Side-chain swaps in a minibinder against mitomycin resistance protein

Target, bacterial mitomycin resistance protein: MKTPDRKTVSQLEQLPNIGPAMGKDLRLLDIHHPRQLIGKDPFTLYSELCTLTKTRHDPCVIDVFMSVIHFMEGGEARPWWTFTDERKKRTGN

Starting binder: NNLSNKEEVKKAFDKNSKKYGSDYLKDEETREEHLEVLLELAEKYDVKKILGAIKNFFYFGGDITAEEFKEMLEKYLN

In silico complex, binder last:
């Protein structure tokens, strides 16, 4: 897993758990720089992505959003699947 | 049966790695390590779930070790 320096990341694909496909999706959400993730709500981002793409995405996408927001807000880089239990606790999904 | 499931898993992994594979997976030994994890789990888990997991792996950018890949798959498949 990618473990970049939070202070030096300048491209979305440098973030942990983010590849080209997720980077494209973040840009659809008008997020072009990692700093824009600070203060975002991962469930709101997921809902907006599903609306924009007219697709019900796999709920693991929420876990990925949780992971990168956590990272940009000062948390450690963690694999996205370590957020699944927290997501299910909040939503039952 | 397990042999037919393993062939289907291998085909899906090869297809996705050719289309979306990173430089990390260009190394044949690395690729084979990840494939071996998938084939092992194909004996235990529903093949449809494993195919979905392969798609997510390449969607999320997948530069993880085979050991991390196994952890991810076991979490995803349960």
């Amino acid at each position: 897993m990618k473990t970049p320096d939070r202070k030096t990341v300048s491209q979305l694909e440098q973030l942990p758990n983010i590849g080209p496909a997720m980077g494209k999706d973040l840009r659809l959400l008008d997020i072009h720089h990692p700093r824009q993730l600070i203060g975002k709500d991962p469930f709101t981002l997921y809902s907006e992505l599903c609306t924009l793409t007219k697709t019900r995405h796999d709920p693991c996408v929420i876990d990925v959003f949780m992971s990168v927001i956590h990272f940009m807000e000062g948390g450690e880089a963690r694999p996205w699947w370590t957020f699944t239990d927290e997501r299910k606790k909040r939503t039952g999904n | 049966n397990n042999l037919s499931n393993k062939e289907e898993v291998k085909k899906a992994f090869d297809k996705n790695s050719k289309k979306y594979g990173s430089d990390y997976l260009k190394d044949e030994e690395t690729r084979e390590e990840h494939l071996e994890v998938l084939l092992e789990l194909a004996e235990k888990y529903d093949v449809k779930k494993i195919l979905g997991a392969i798609k997510n792996f390449f969607y999320f950018g997948g530069d993880i070790t085979a050991e991390e890949f196994k952890e991810m798959l076991e979490k995803y498949l349960n």

Every structure and binding outcome described here was computed, and none was measured in an experiment.

The first variant made the swaps Y59F, E71K, M72R and K75L in the starting binder, the initial reference, and was predicted to bind far worse. It had no reliable bound structure. The swaps removed the hydroxyl that hydrogen-bonded to target D25 and the salt bridge to target D85, and put a charge where methionine had lain against target W80 and W81. Any of these could have contributed.

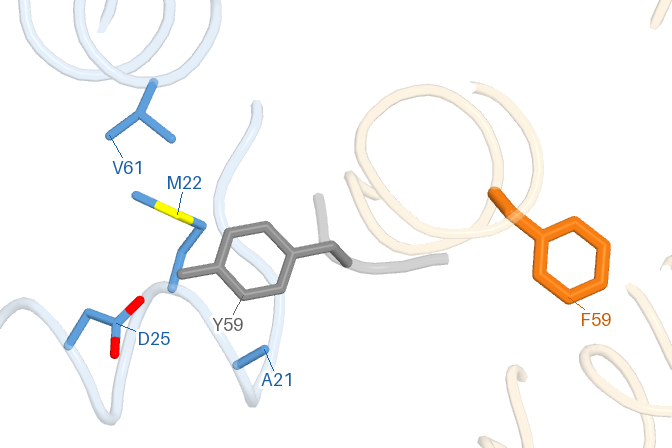
Y59F laid onto the earlier design's pose, with the old side chain gray, the new one orange, and target A21, M22, D25 and V61 blue. In every panel, a dashed line is a polar contact in that particular model; a bond that most other predictions lack is treated as absent in the text.

Combining L35K, L38A, Y59K and M72F was expected to hurt, and the binder could not be placed with confidence. Lysine probably made a poor substitute for the ring that had covered target A21 and M22. Neither leucine had steadily touched the target, though replacing them may have disturbed the binder's own fold.

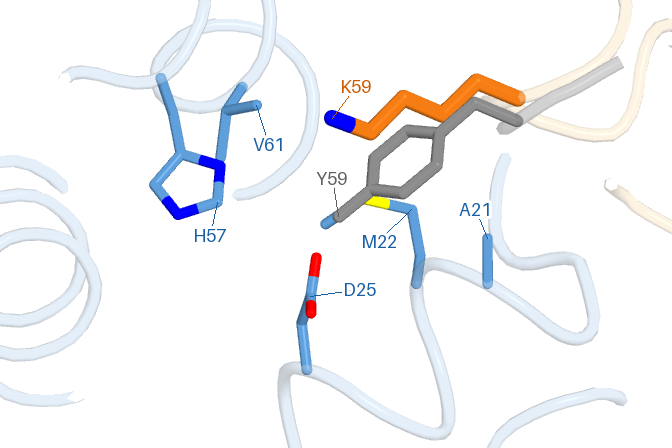
Y59K with target A21, M22, D25, H57 and V61.

With F60T, G61Y, E68F and Y76I, predicted binding was far worse and the pose uncertain. Binder F60, on helix 3, had sat in a hydrophobic patch formed by target M22, C60, V61, V64 and W80, which threonine would cover less well. Binder E68 and Y76 also gave up the groups that had hydrogen-bonded to the target's M1 backbone and D58, respectively, so no single swap could be blamed.

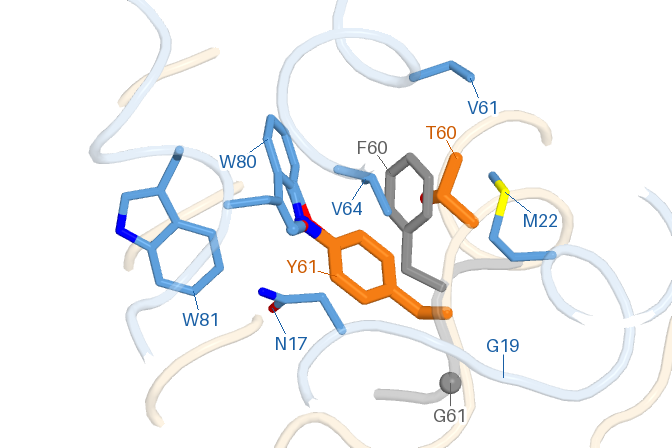
F60T and G61Y with target N17, G19, M22, V61, V64, W80 and W81.

N5D left predicted binding about the same. Neither asparagine nor aspartate at this helix 1 position made lasting contact with the target, and the swap was not kept.

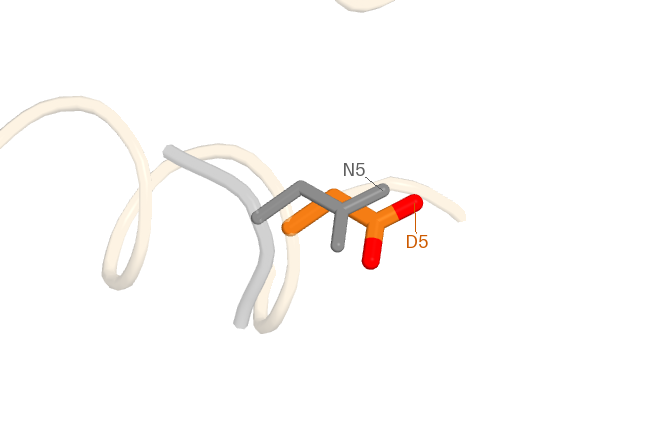
N5D, with no target residue near enough to draw.

K75I, on helix 4, was expected to make little difference and was also set aside. Isoleucine still lay against target W81 but lost the lysine's contact with target T84 and its salt bridge to D85. That suggested the charge pair was dispensable as long as the tryptophan stayed covered.

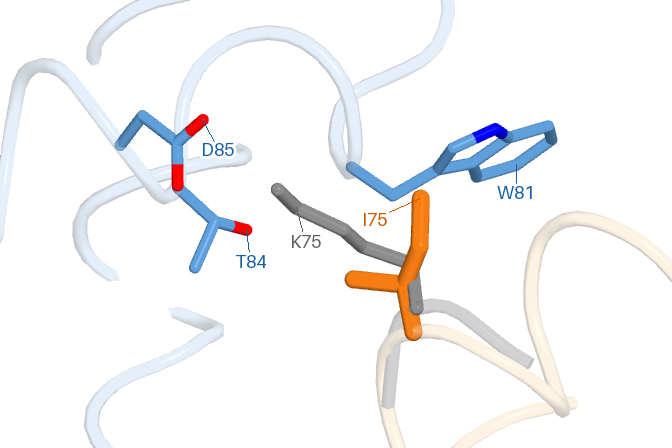
K75I beside target W81, T84 and D85.

The single swap M72S was predicted to bind worse, with no dependable pose. Methionine had rested against target W80 and W81, and serine was probably too short and polar to cover those broad rings.

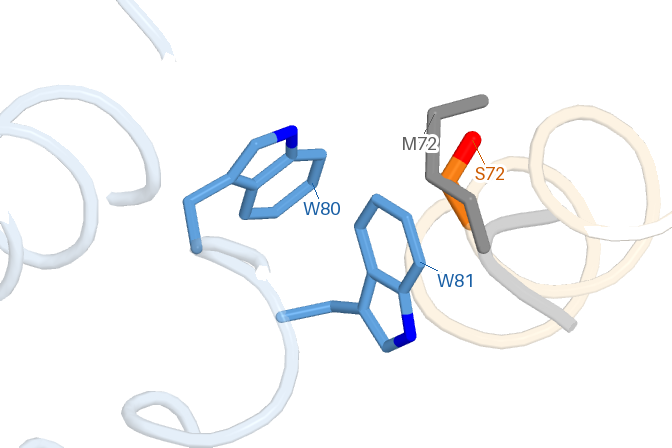
M72S beside target W80 and W81.

Together, F60Y, D63F, I64E and E71R were expected to hurt badly. No convincing complex emerged to show why. Plausible costs included a hydroxyl added at the target's hydrophobic patch and a negative charge where binder I64 had touched target M1 and W81.

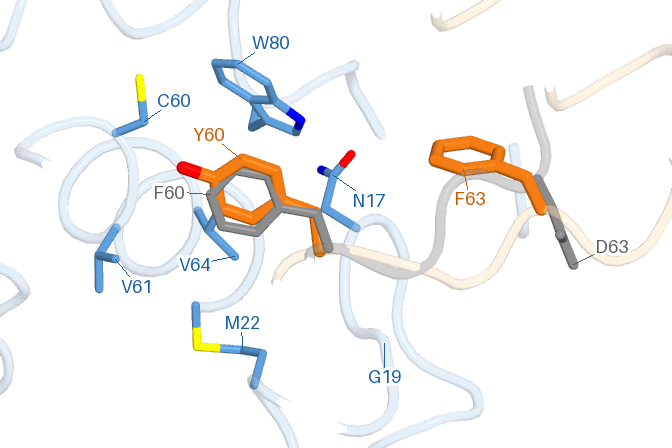
F60Y and D63F with target N17, G19, M22, C60, V61, V64 and W80.

A variant carrying Y59F, F60Y, I64T and E68H was predicted to bind far worse, and its placement was unresolved. All four original residues had contacted the target. Losing the hydrogen bond to target D25 while making two hydrophobic contacts more polar may have compounded the damage.

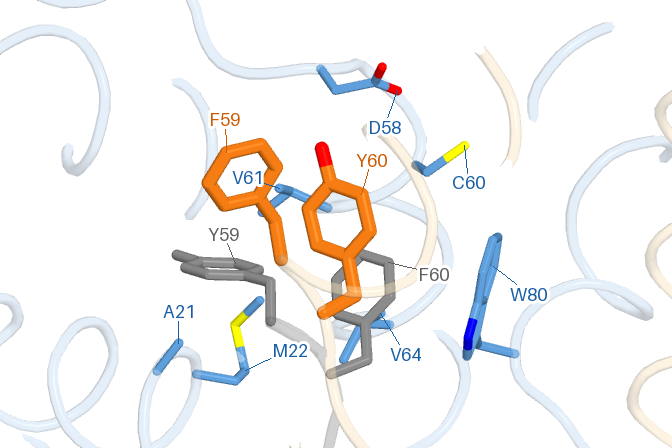
F60Y and Y59F with target A21, M22, D58, C60, V61, V64 and W80.

R31K brought no appreciable change in predicted binding and was not retained. It preserved a positive charge on helix 2, where neither residue consistently reached the target.

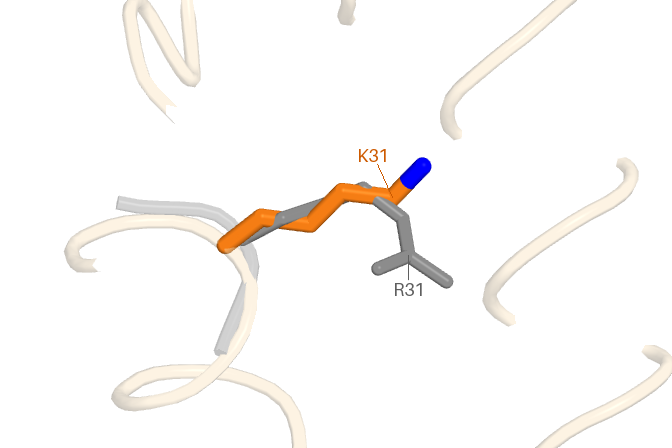
R31K, with no target residue within drawing distance.

On its own, D63F was expected to hurt, and it left the pose in doubt. Binder D63 had formed a hydrogen bond with target M1, backbone to backbone. Phenylalanine could in principle do the same, so the cost may have come from reshaping the loop or removing an acid near the target's amino terminus.

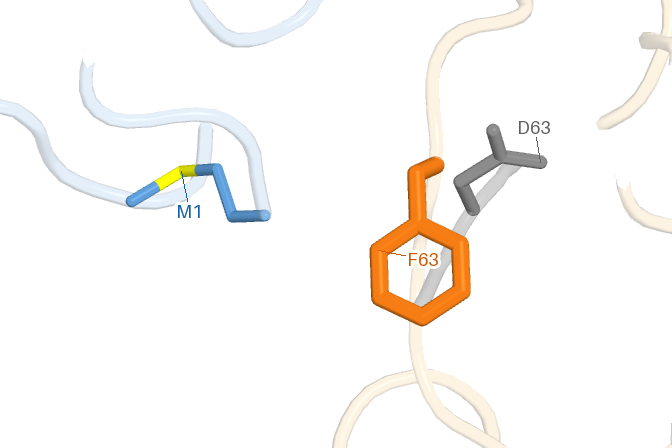
D63F beside target M1.

G52K was expected to help, and this variant became the reference. Glycine had made no steady target contact, whereas lysine reached from helix 3 to form a salt bridge with target D58, already a hydrogen-bond partner of binder N56 and Y76. N56 also gained packing against target C60, and Y76 against target D58. The benefit may have come from the charge pair, the closer fit around it, or both.

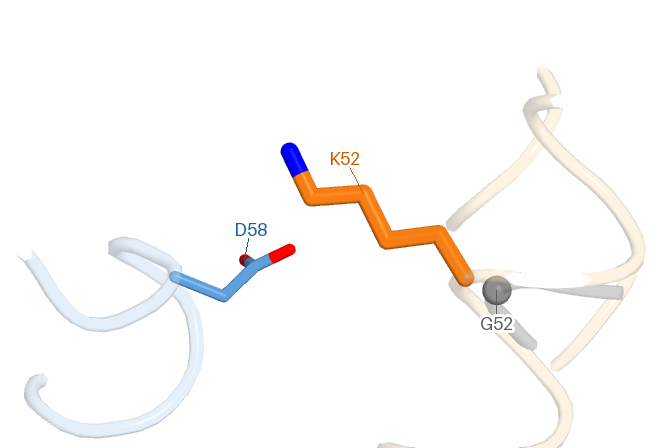
G52K beside target D58.

Added alone to the G52K reference, F60Y made predicted binding far worse. Tyrosine kept contact with target M22, C60 and V61 and hydrogen-bonded to target H57, but no longer touched V64 or W80. Binder N56 also left target C60, while binder G61 gained a backbone hydrogen bond with target G19. The hydroxyl apparently displaced the ring within the hydrophobic patch, and the new bonds did not compensate.

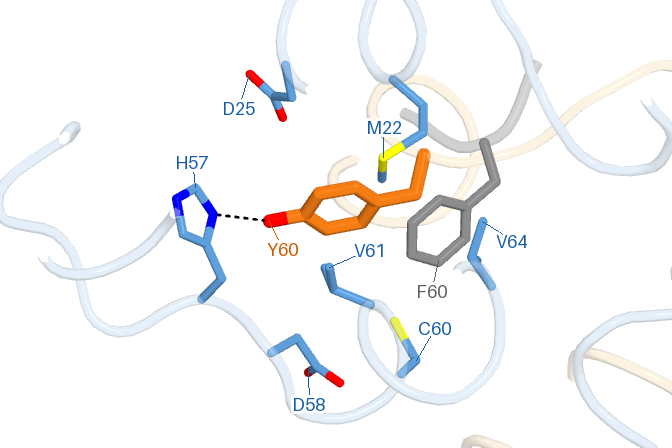
F60Y among target M22, D25, H57, D58, C60, V61 and V64.

The combination of N5D, N16D, E32K and K55H was predicted to bind far better, and all four swaps joined G52K in the reference. None of these positions steadily touched the target before or after, and the salt bridge from binder K52 to target D58 was lost, so the contacts did not explain the gain. N5D had been neutral alone in the starting binder, and the others were not isolated.

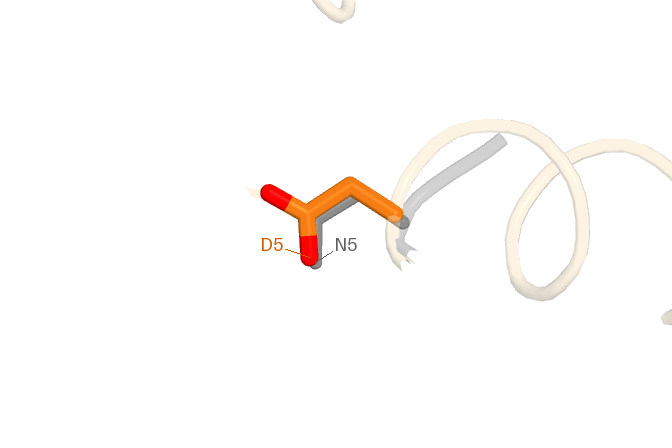
N5D, with no target residue close enough to appear.

Against this reference, G61S was expected to hurt greatly. The loop glycine had only grazed target G19, and serine merely brushed G19 and W80. Binder F60 gained a backbone hydrogen bond with target G19, and binder Y76 replaced N56 against target C60. These small shifts hardly accounted for the loss, and the loop may have needed a backbone shape that glycine adopts most easily.

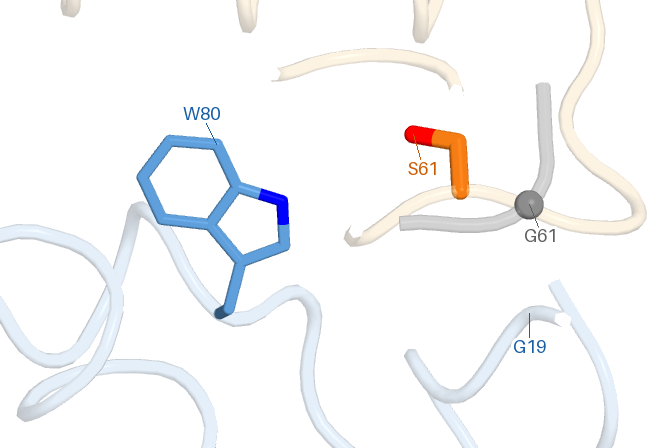
G61S near target G19 and W80.

Predicted binding was far worse with S17K, Y59F, D63S and K75E, which gave no trustworthy pose. In the reference, binder D63 formed a salt bridge with target K2. The swaps removed that acid and the hydroxyl bonded to target D25, and set a like charge near target D85. Their separate costs remained unknown.

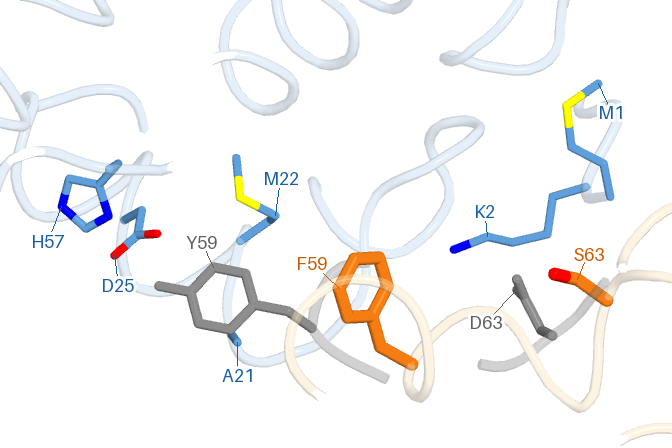
Y59F and D63S laid onto the earlier design's pose, with target M1, K2, A21, M22, D25 and H57.

The I64W variant was predicted to bind far worse. Tryptophan kept the isoleucine's contacts with target M1 and W81 and added N17 and W80, and binder K52 paired with target D58 again. However, binder E68 lost its hydrogen bond to the target's M1 backbone. The bulky ring may have crowded this corner, touching more of the target while fitting it less well.

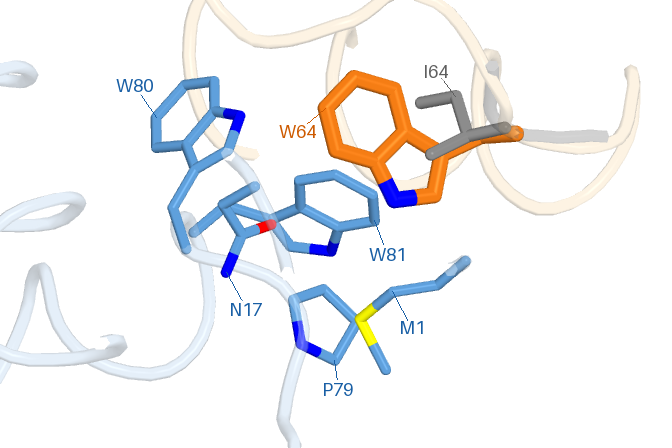
I64W among target M1, N17, P79, W80 and W81.

With D5N, F60A, I64Y and M72Y, predicted binding stayed about level, and the reference was unchanged. Alanine retained only target W80 from the hydrophobic patch, while gaining a backbone hydrogen bond with target G19. Both tyrosines preserved their predecessors' packing, and binder Y64 added a hydrogen bond to target N17. Binder F57 came against target W81, and binder K52 and N56 gained contacts with target D58 as Y76 let go of it. This rearrangement may have offset the missing phenyl ring.

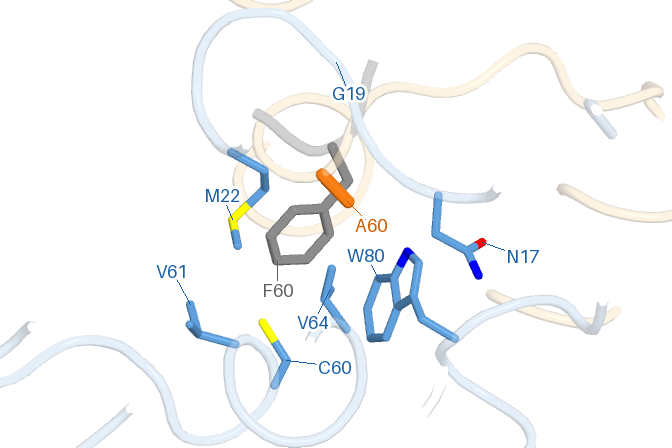
F60A with target N17, G19, M22, C60, V61, V64 and W80.

Y59M was expected to hurt severely. Methionine still touched target A21 but lost target M22 and the hydrogen bond to D25, suggesting that both the ring and the hydroxyl of tyrosine had been useful. Binder Y20 also came away from target A21, and binder I64 and E68 from target M1, although the salt bridge between binder K52 and target D58 returned.

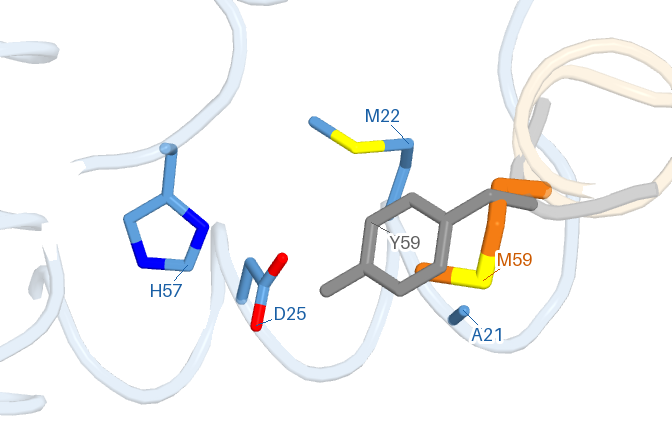
Y59M beside target A21, M22, D25 and H57.

A variant with D16E, K32E, L38A and F60A was predicted to bind far worse. Alanine again packed against target W80 alone, this time without new tyrosines to compensate. Binder K52 and N56 gained contacts with target D58, while binder Y76 lost its packing there. The vacated patch was a likely cost, but the other swaps could also have mattered despite making no steady target contact, since two altered positions involved in the earlier large gain.

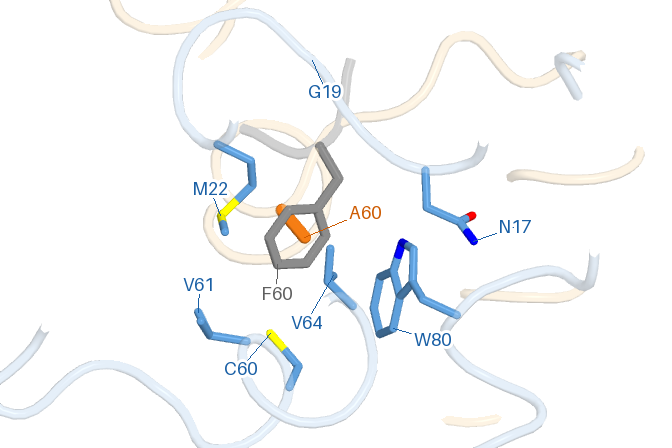
F60A among target N17, G19, M22, C60, V61, V64 and W80.

The best design overall carried N5D, N16D, E32K, G52K and K55H. It was predicted to bind far better than the starting binder, with a confidently modelled interface.

Final binder: NNLSDKEEVKKAFDKDSKKYGSDYLKDEETRKEHLEVLLELAEKYDVKKILKAIHNFFYFGGDITAEEFKEMLEKYLN

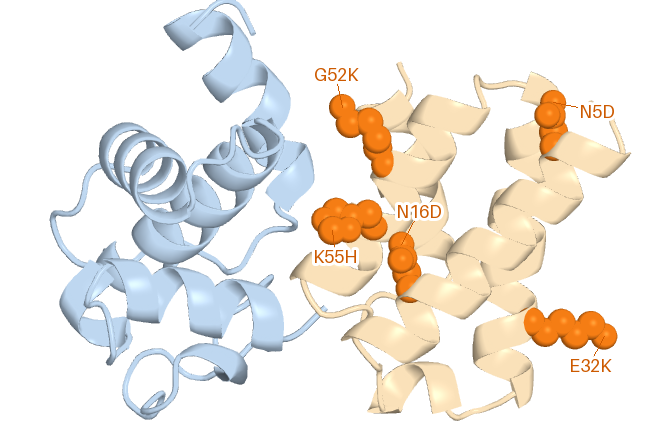
The whole final complex, with the target pale blue, the binder pale orange and the side chains that differ from the start as orange spheres.

The predictions favored an interface carried by the binder's helix 3, helix 4 and the loop between them. On helix 3, they preferred tyrosine at 59, covering target A21 and M22 and bonding to D25, and phenylalanine at 60, spanning target M22, C60, V61, V64 and W80. Binder positions 64 and 72 suited hydrophobic side chains, with isoleucine against target M1 and W81 and methionine against target W80 and W81. Alanine at 60 was tolerated only in the variant that also had tyrosine at both. Position 75 accepted either lysine or isoleucine against target W81.

Around that core, the favored design kept polar partners: binder N56 and Y76 for target D58, binder D63 for target K2, and binder E68 for the target's M1 backbone. Lysine at 52 was expected to help, though its salt bridge came and went without tracking the outcomes, and the largest predicted gain came from a group of swaps with no steady target contact. The single swaps argued against methionine at binder position 59, a hydroxyl on the ring at 60, serine at 61 or 72, phenylalanine at 63 and tryptophan at 64. Added contacts often failed to make up for disturbing the existing fit.